The target was a ParB N-terminal domain-containing protein from Aeromonas.

Target sequence: MHFSNNYEVELVLVSSLKHIERFSAKRARWLANRIKKDGVWRVPLALDHEHNLVLDGQHRMEAAKLLGLSHVPVIRYNYAKLNIRSLRKKYFFNWAIVSERALKGDIYPYKTVKHYFPEDSTHQCHILLSELVL

Starting minibinder, 64 residues: MKKLKLEDLDSKEGDEIFQELEDEYALELGLNPFEYEEDDDKKIDEKVNYDDLEKYIEKKLKER

Computed backbone of the complex, before any changes:
Amino acid sequence: MHFSNNYEVELVLVSSLKHIERFSAKRARWLANRIKKDGVWRVPLALDHEHNLVLDGQHRMEAAKLLGLSHVPVIRYNYAKLNIRSLRKKYFFNWAIVSERALKGDIYPYKTVKHYFPEDSTHQCHILLSELVL
Amino acid sequence: MKKLKLEDLDSKEGDEIFQELEDEYALELGLNPFEYEEDDDKKIDEKVNYDDLEKYIEKKLKER
Repeated sequence: MHFSNNYEVELVLVSSLKHIERFSAKRARWLANRIKKDGVWRVPLALDHEHNLVLDGQHRMEAAKLLGLSHVPVIRYNYAKLNIRSLRKKYFFNWAIVSERALKGDIYPYKTVKHYFPEDSTHQCHILLSELVL
Repeated sequence: MKKLKLEDLDSKEGDEIFQELEDEYALELGLNPFEYEEDDDKKIDEKVNYDDLEKYIEKKLKER
């Protein structure tokens, strides 16, 4: 009945990440300042298994760039097994459609794709920012 | 017992609460978070002052 913990945190190059939707530059700056003040990265980004698509953490991705970090903590998911929902009436998609658009650089507007992650996969880390630079 | 603070929102659960409060704040500014247009990230950047949003969030967290 109990599964082993398959959702390990790994460090991934910031330059390898791909957005799936647009983001707020102001929110990214605000978040970067909070993370800098804290000195510790606490929330891993959610990536797909195959393409380093950021399923959750668009603003954290940009905050890492603003902070000059080389790496960020992430957890990988099998995208095909996640439940997703459109937050906008005019967009209909599944994981494959979202992935295809992201790989072509034709991402969705801000606040479009909602993902639902397994409860046992959502955990924090405690990684010093000094450990996230080359 | 301490109430949830802004720094406690740096978690998956906290992200959802932040999203709810940001959406409420956007509605107060005349934006529609359920029918965002293609350029809404620019509108958010123009209308939202994140220092004011921070104060709004702190107020709402005390009410919870």

The target's site was rich in basic side chains. It spanned a helical surface bearing R27, W30 and R34, neighbouring strands, and loops carrying R42, L87 to K89, Y110 and K111. All structures and binding changes here were predicted by a model, and none was measured. Each design was made from the parent, the best sequence up to that point.

## Design 1: E7D

E7D shortened an acidic loop residue. The starting binder could not be placed reliably on the target, so none of its residues had known contacts. The design ranked about level and was not kept. It too lacked a dependable pose.

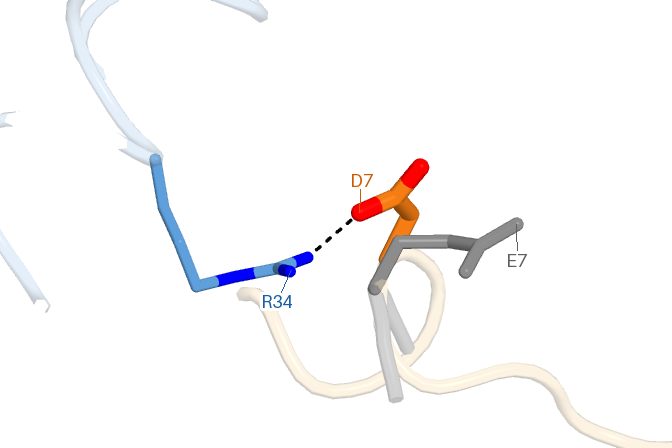
Binder mutation E7D with target R34, showing the old side chain in gray, the new one in orange and the target residue in blue. The close-ups each come from a single predicted structure, whose polar contacts are dashed; the text follows the consensus of the predictions, so the two can differ.

## Design 2: D15Y and E54N

D15Y put an aromatic ring in helix 1, and E54N neutralized an acid in helix 3. The pair ranked worse, with the pose still unresolved. Losing negative charge may have been costly against so basic a site.

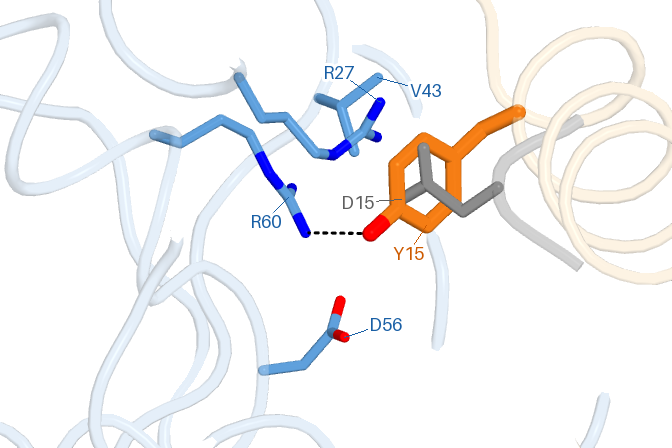
Binder mutation D15Y with target R27, V43, D56 and R60.

## Design 3: Y36I and E37D

In the loop after helix 1, Y36I traded a ring for a branched aliphatic group, and E37D shortened the adjacent acid. The ranking hardly moved, and no reliable interface emerged to interpret.

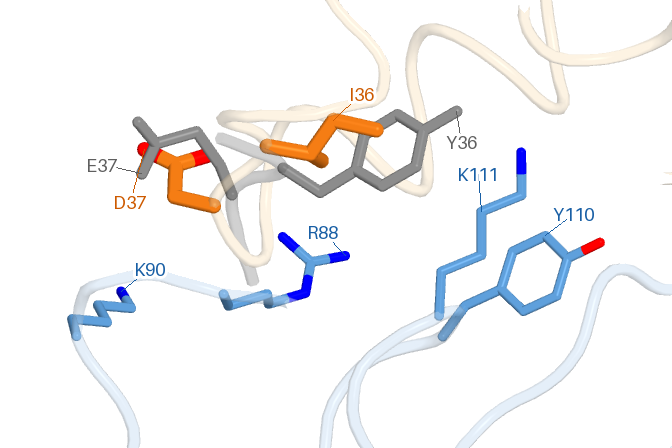
Binder mutations Y36I and E37D with target R88, K90, Y110 and K111.

## Design 4: E16D and Y36Q

E16D trimmed an acid in helix 1, while Y36Q put an amide in the loop. Predicted binding was essentially unchanged. The binder kept its net charge, and its placement remained uncertain.

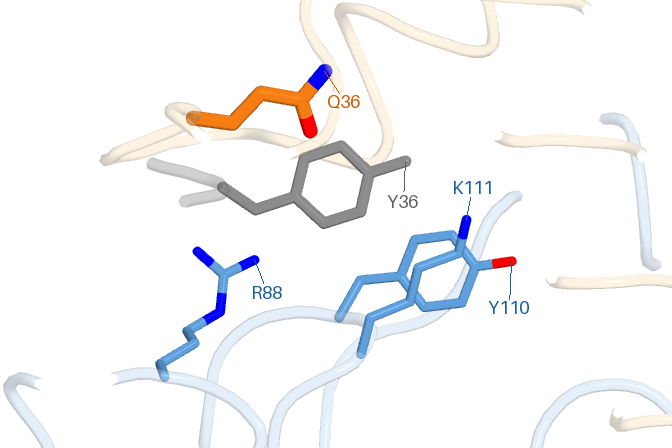
Binder mutation Y36Q with target R88, Y110 and K111.

## Design 5: D15W and Y36E

D15W replaced a helix 1 acid with a bulky ring, and Y36E added an acid to the loop. This design was expected to be a weaker binder, and it found no settled pose. Both aromatic replacements of binder D15 had now fared poorly, hinting that the acid mattered, though neither was tested alone.

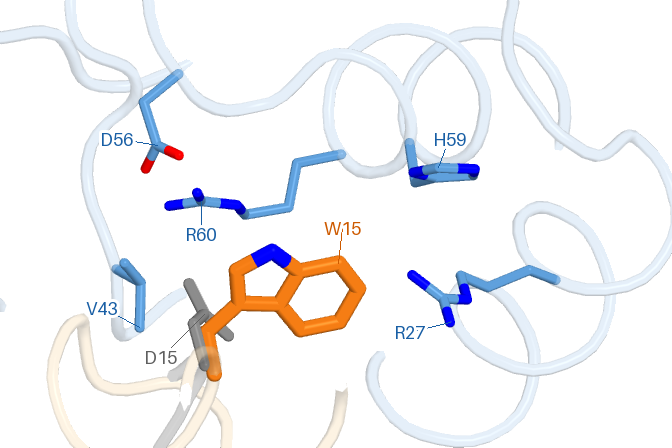
Binder mutation D15W with target R27, V43, D56, H59 and R60.

## Design 6: E7G and E22D

E7G removed a loop side chain, and E22D shortened an acid in helix 1. The result ranked below the parent. Without a trustworthy pose, lost charge, added flexibility and shorter reach all remained possible causes.

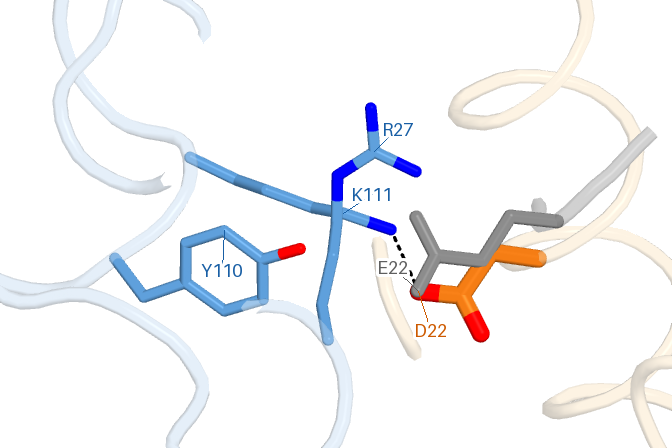
Binder mutation E22D with target R27, Y110 and K111.

## Design 7: Q19Y and I44Y

Q19Y and I44Y placed tyrosines in helices 1 and 2. The design ranked much like the parent, which was retained. Binder Y19 lay against target R27 and binder Y44 against target Y110, but these contacts brought no evident advantage.

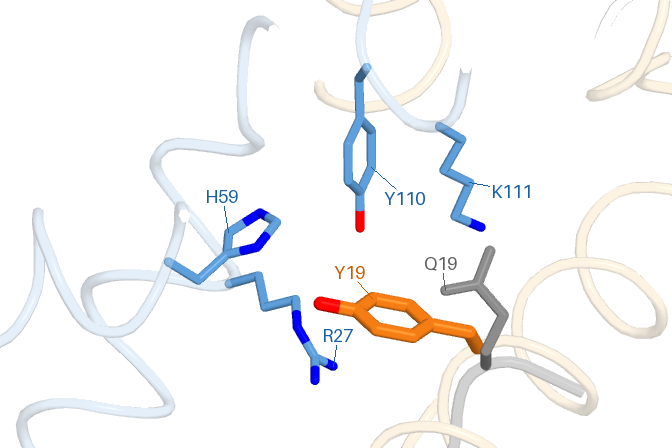
Binder mutation Q19Y with target R27, H59, Y110 and K111.

## Design 8: D10E and D39N

D10E lengthened one loop acid, and D39N neutralized another. Expected binding stayed about the same. Binder E10 rested against target R42, while binder N39 had no consistent partner.

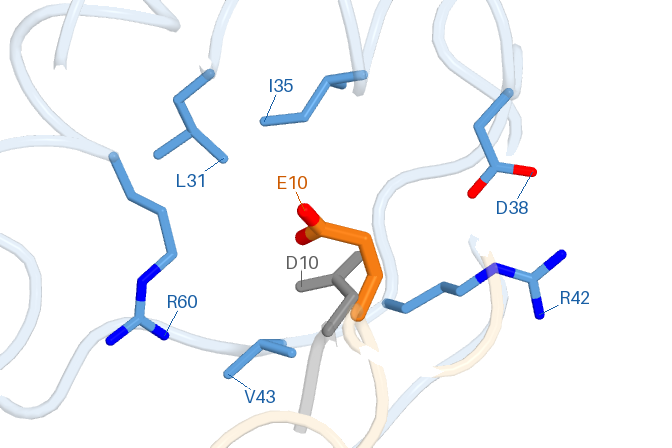
Binder mutation D10E with target L31, I35, D38, R42, V43 and R60.

## Design 9: F34P and E54P

F34P and E54P introduced prolines into a loop and helix 3, respectively. The model predicted a weaker binder and could not place it with confidence. Proline lacks a backbone amide hydrogen and may have disturbed the helix, although losing either original side chain could also have mattered.

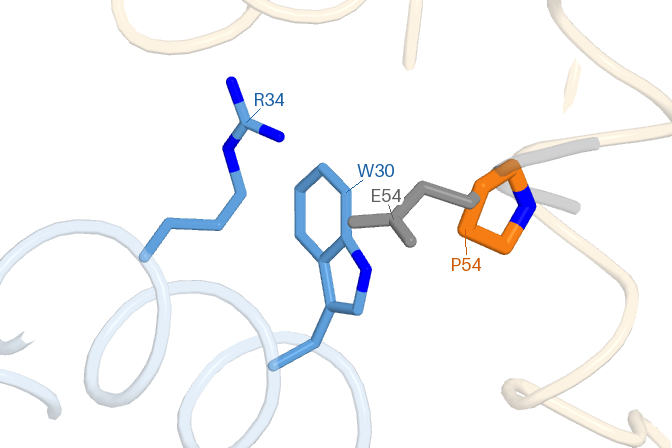
Binder mutation E54P with target W30 and R34.

## Design 10: Y36L and Y50W

Y36L and Y50W replaced two loop tyrosines of the starting binder, one with an aliphatic group and one with a larger ring. The design ranked far better and became the parent.

Binder L36 formed a backbone-to-backbone hydrogen bond with target L87 and leaned on target K111, while binder W50 met target W30. Anchoring two separate patches probably helped settle the pose. Neither mutation could be credited alone, and the backbone bond did not in itself require leucine.

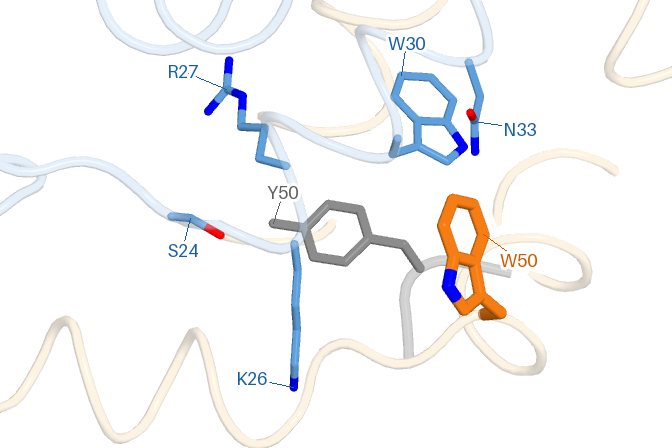
Binder mutation Y50W with target S24, K26, R27, W30 and N33.

## Design 11: E7Y and F18N

E7Y changed a loop acid that grazed target R34, and F18N replaced a helix 1 ring that lay against target R27 and W30. A much weaker binder was predicted, and the defined pose was lost. Removing the aromatic packing was a likely cause, though E7Y may have contributed.

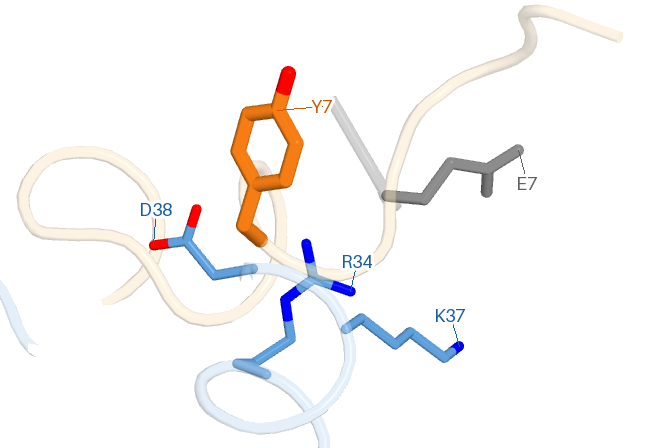
Binder mutation E7Y, overlaid on the parent's pose, with target R34, K37 and D38.

## Design 12: D39I

D39I made a loop position hydrophobic where aspartate had only brushed target R88. It ranked on a par with the parent and was not carried forward. The binder adopted a different pose, with its I39 against target L31 and V43, a chemically reasonable match that offered no net gain.

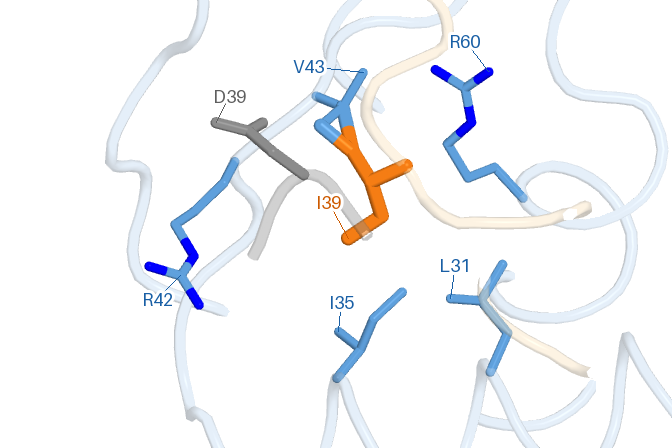
Binder mutation D39I with target L31, I35, R42, V43 and R60, the parent overlaid on the new pose.

## Design 13: F18Y and L36H

F18Y added a hydroxyl to the ring contacting target R27 and W30. L36H altered the loop residue that bonded to target L87 and touched K111. The ranking was about unchanged, so the parent stayed.

In a rearranged complex, binder Y18 sat against target R88, Y110 and K111, and binder H36 hydrogen-bonded to target R27. These contacts may have made up for the old ones.

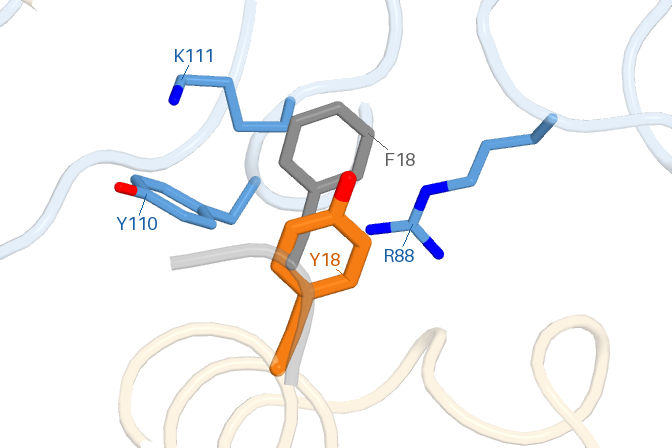
Binder mutation F18Y with target R88, Y110 and K111, the parent overlaid on the new pose.

## Design 14: E7R and F18D

E7R reversed a loop charge in light contact with target R34, and F18D put an acid in place of the ring beside target R27 and W30. The design ranked far worse and had no dependable placement. As in design 11, this suggested a need for a ring at binder position 18, but both designs also removed the acid at position 7.

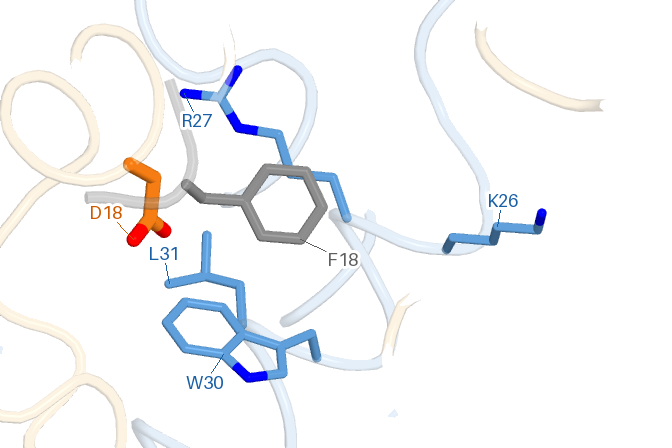
Binder mutation F18D, overlaid on the parent's pose, with target K26, R27, W30 and L31.

## Design 15: D23E and E54D

D23E in helix 1 and E54D in helix 3 changed the lengths of two acids, neither in steady contact with the target. The pair was expected to give a stronger binder and was carried forward.

Binder E23 still had no regular partner, and D54 only skimmed target W30. Elsewhere, binder S11 gained packing with target D38, and binder D15 with target L31. Binder W50 traded target W30 for K26, while binder D45 and V48 lost backbone hydrogen bonds to that lysine. The mutated residues' own contacts did not explain the gain.

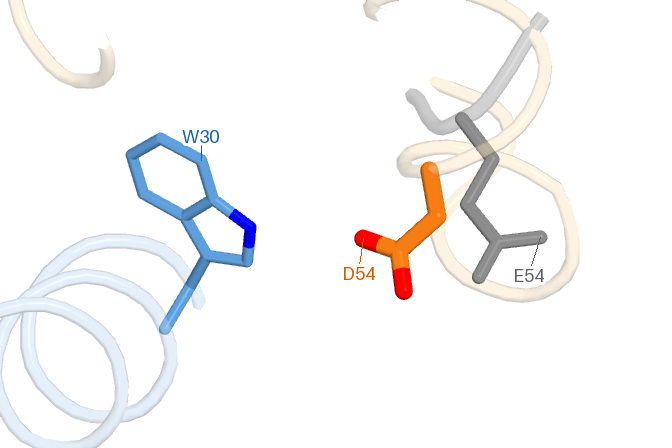
Binder mutation E54D with target W30.

## Design 16: S11Y and Q19Y

S11Y enlarged a loop serine that nestled against target R34, I35 and D38 and hydrogen-bonded to D38. Q19Y changed a helix 1 residue in marginal contact with target R27. The ranking fell sharply, and the pose became uncertain. Since Q19Y had been tolerated in design 7, albeit in another background, crowding and lost hydrogen bonding at position 11 seemed the likelier cause.

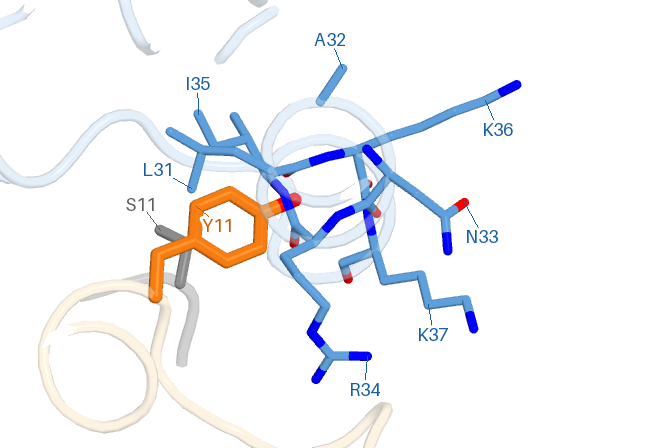
Binder mutation S11Y, overlaid on the parent's pose, with target residues L31 through K37.

## Design 17: E37V and E38Q

E37V and E38Q neutralized adjacent loop acids. Binder E37 had a salt bridge to target K89 and a backbone hydrogen bond to R88, while binder E38 lightly touched target R88 and K90. The design ranked worse.

The pose changed, setting binder V37 against target R27 and H59 and leaving binder Q38 with only glancing contacts. The acids had probably helped hold this loop beside the target's basic one.

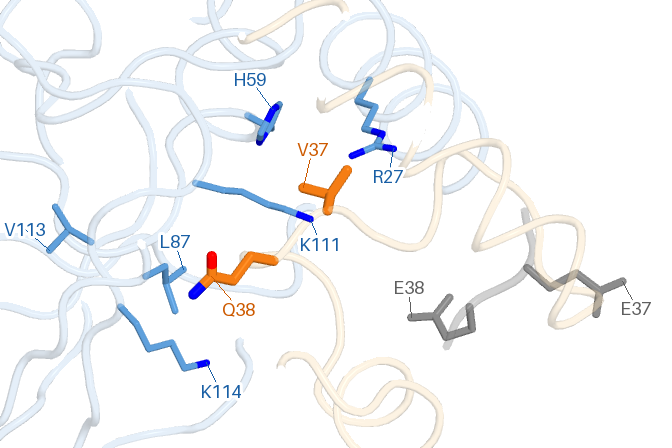
Binder mutations E37V and E38Q with target R27, H59, L87, K111, V113 and K114, the parent overlaid on the new pose.

## Design 18: E7D

E7D shortened the loop glutamate that made slight contact with target R34. The design was expected to be a much stronger binder and became the parent.

Binder D7 made a backbone hydrogen bond to target R42, despite lying near the like charge of target D38. Target R34 now met binder L9 and D10 instead of L6 and S11, and binder D10 gained packing with target I35 while losing it with R42. The shorter acid apparently let the loop reseat. The same mutation had been neutral in design 1, so its benefit depended on the mutations acquired since.

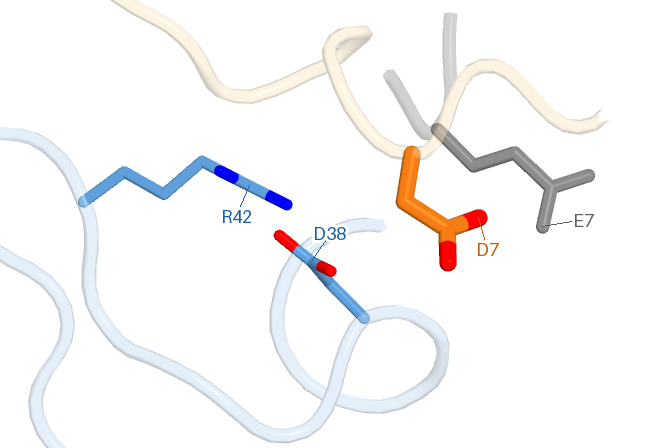
Binder mutation E7D with target D38 and R42, the previous parent overlaid on the new pose.

## The final design and the target's preferences

Design 18 was the best overall, ranking far above the start with a confidently predicted interface. It carried E7D, D23E, Y36L, Y50W and E54D.

Final sequence: MKKLKLDDLDSKEGDEIFQELEEEYALELGLNPFELEEDDDKKIDEKVNWDDLDKYIEKKLKER

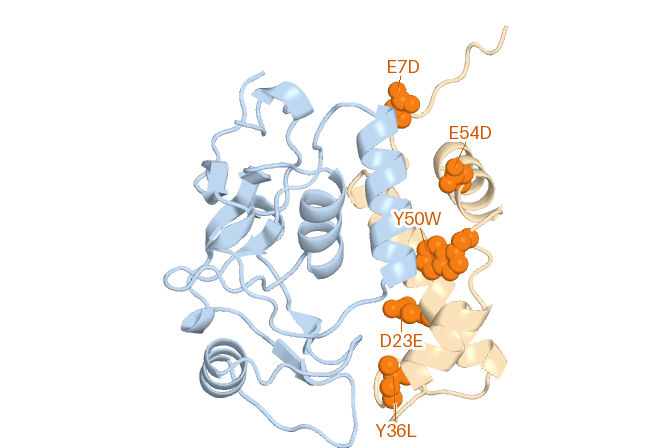
The whole final complex, with the target pale blue, the binder pale orange and side chains that differ from the start as orange spheres.

The predictions favored acids facing the target's basic residues. In the final model, binder D8 and D10 formed salt bridges with target R42, and binder D15 with target R27 and R60. Binder E22, E37, D41 and D54 paired with target K111, K89, R88 and R34, respectively. Once the other mutations were present, aspartate was preferred to glutamate at binder position 7.

They also favored aromatic and aliphatic packing on the target's helical surface. Binder F18 and W50 lay against target R27, and binder L9, W50, L53 and I57 gathered around target W30. At a second patch, binder E35 to E38 made backbone hydrogen bonds along target L87 to K89, flanked by nonpolar contacts from binder F34 and L36.

The predictions argued against small polar residues at binder position 18, bulky rings at 11 or 15, neutralizing 37 and 38 together, and prolines at 34 and 54. Each of those cautions came from paired mutations, so the blame on any single position remained an inference.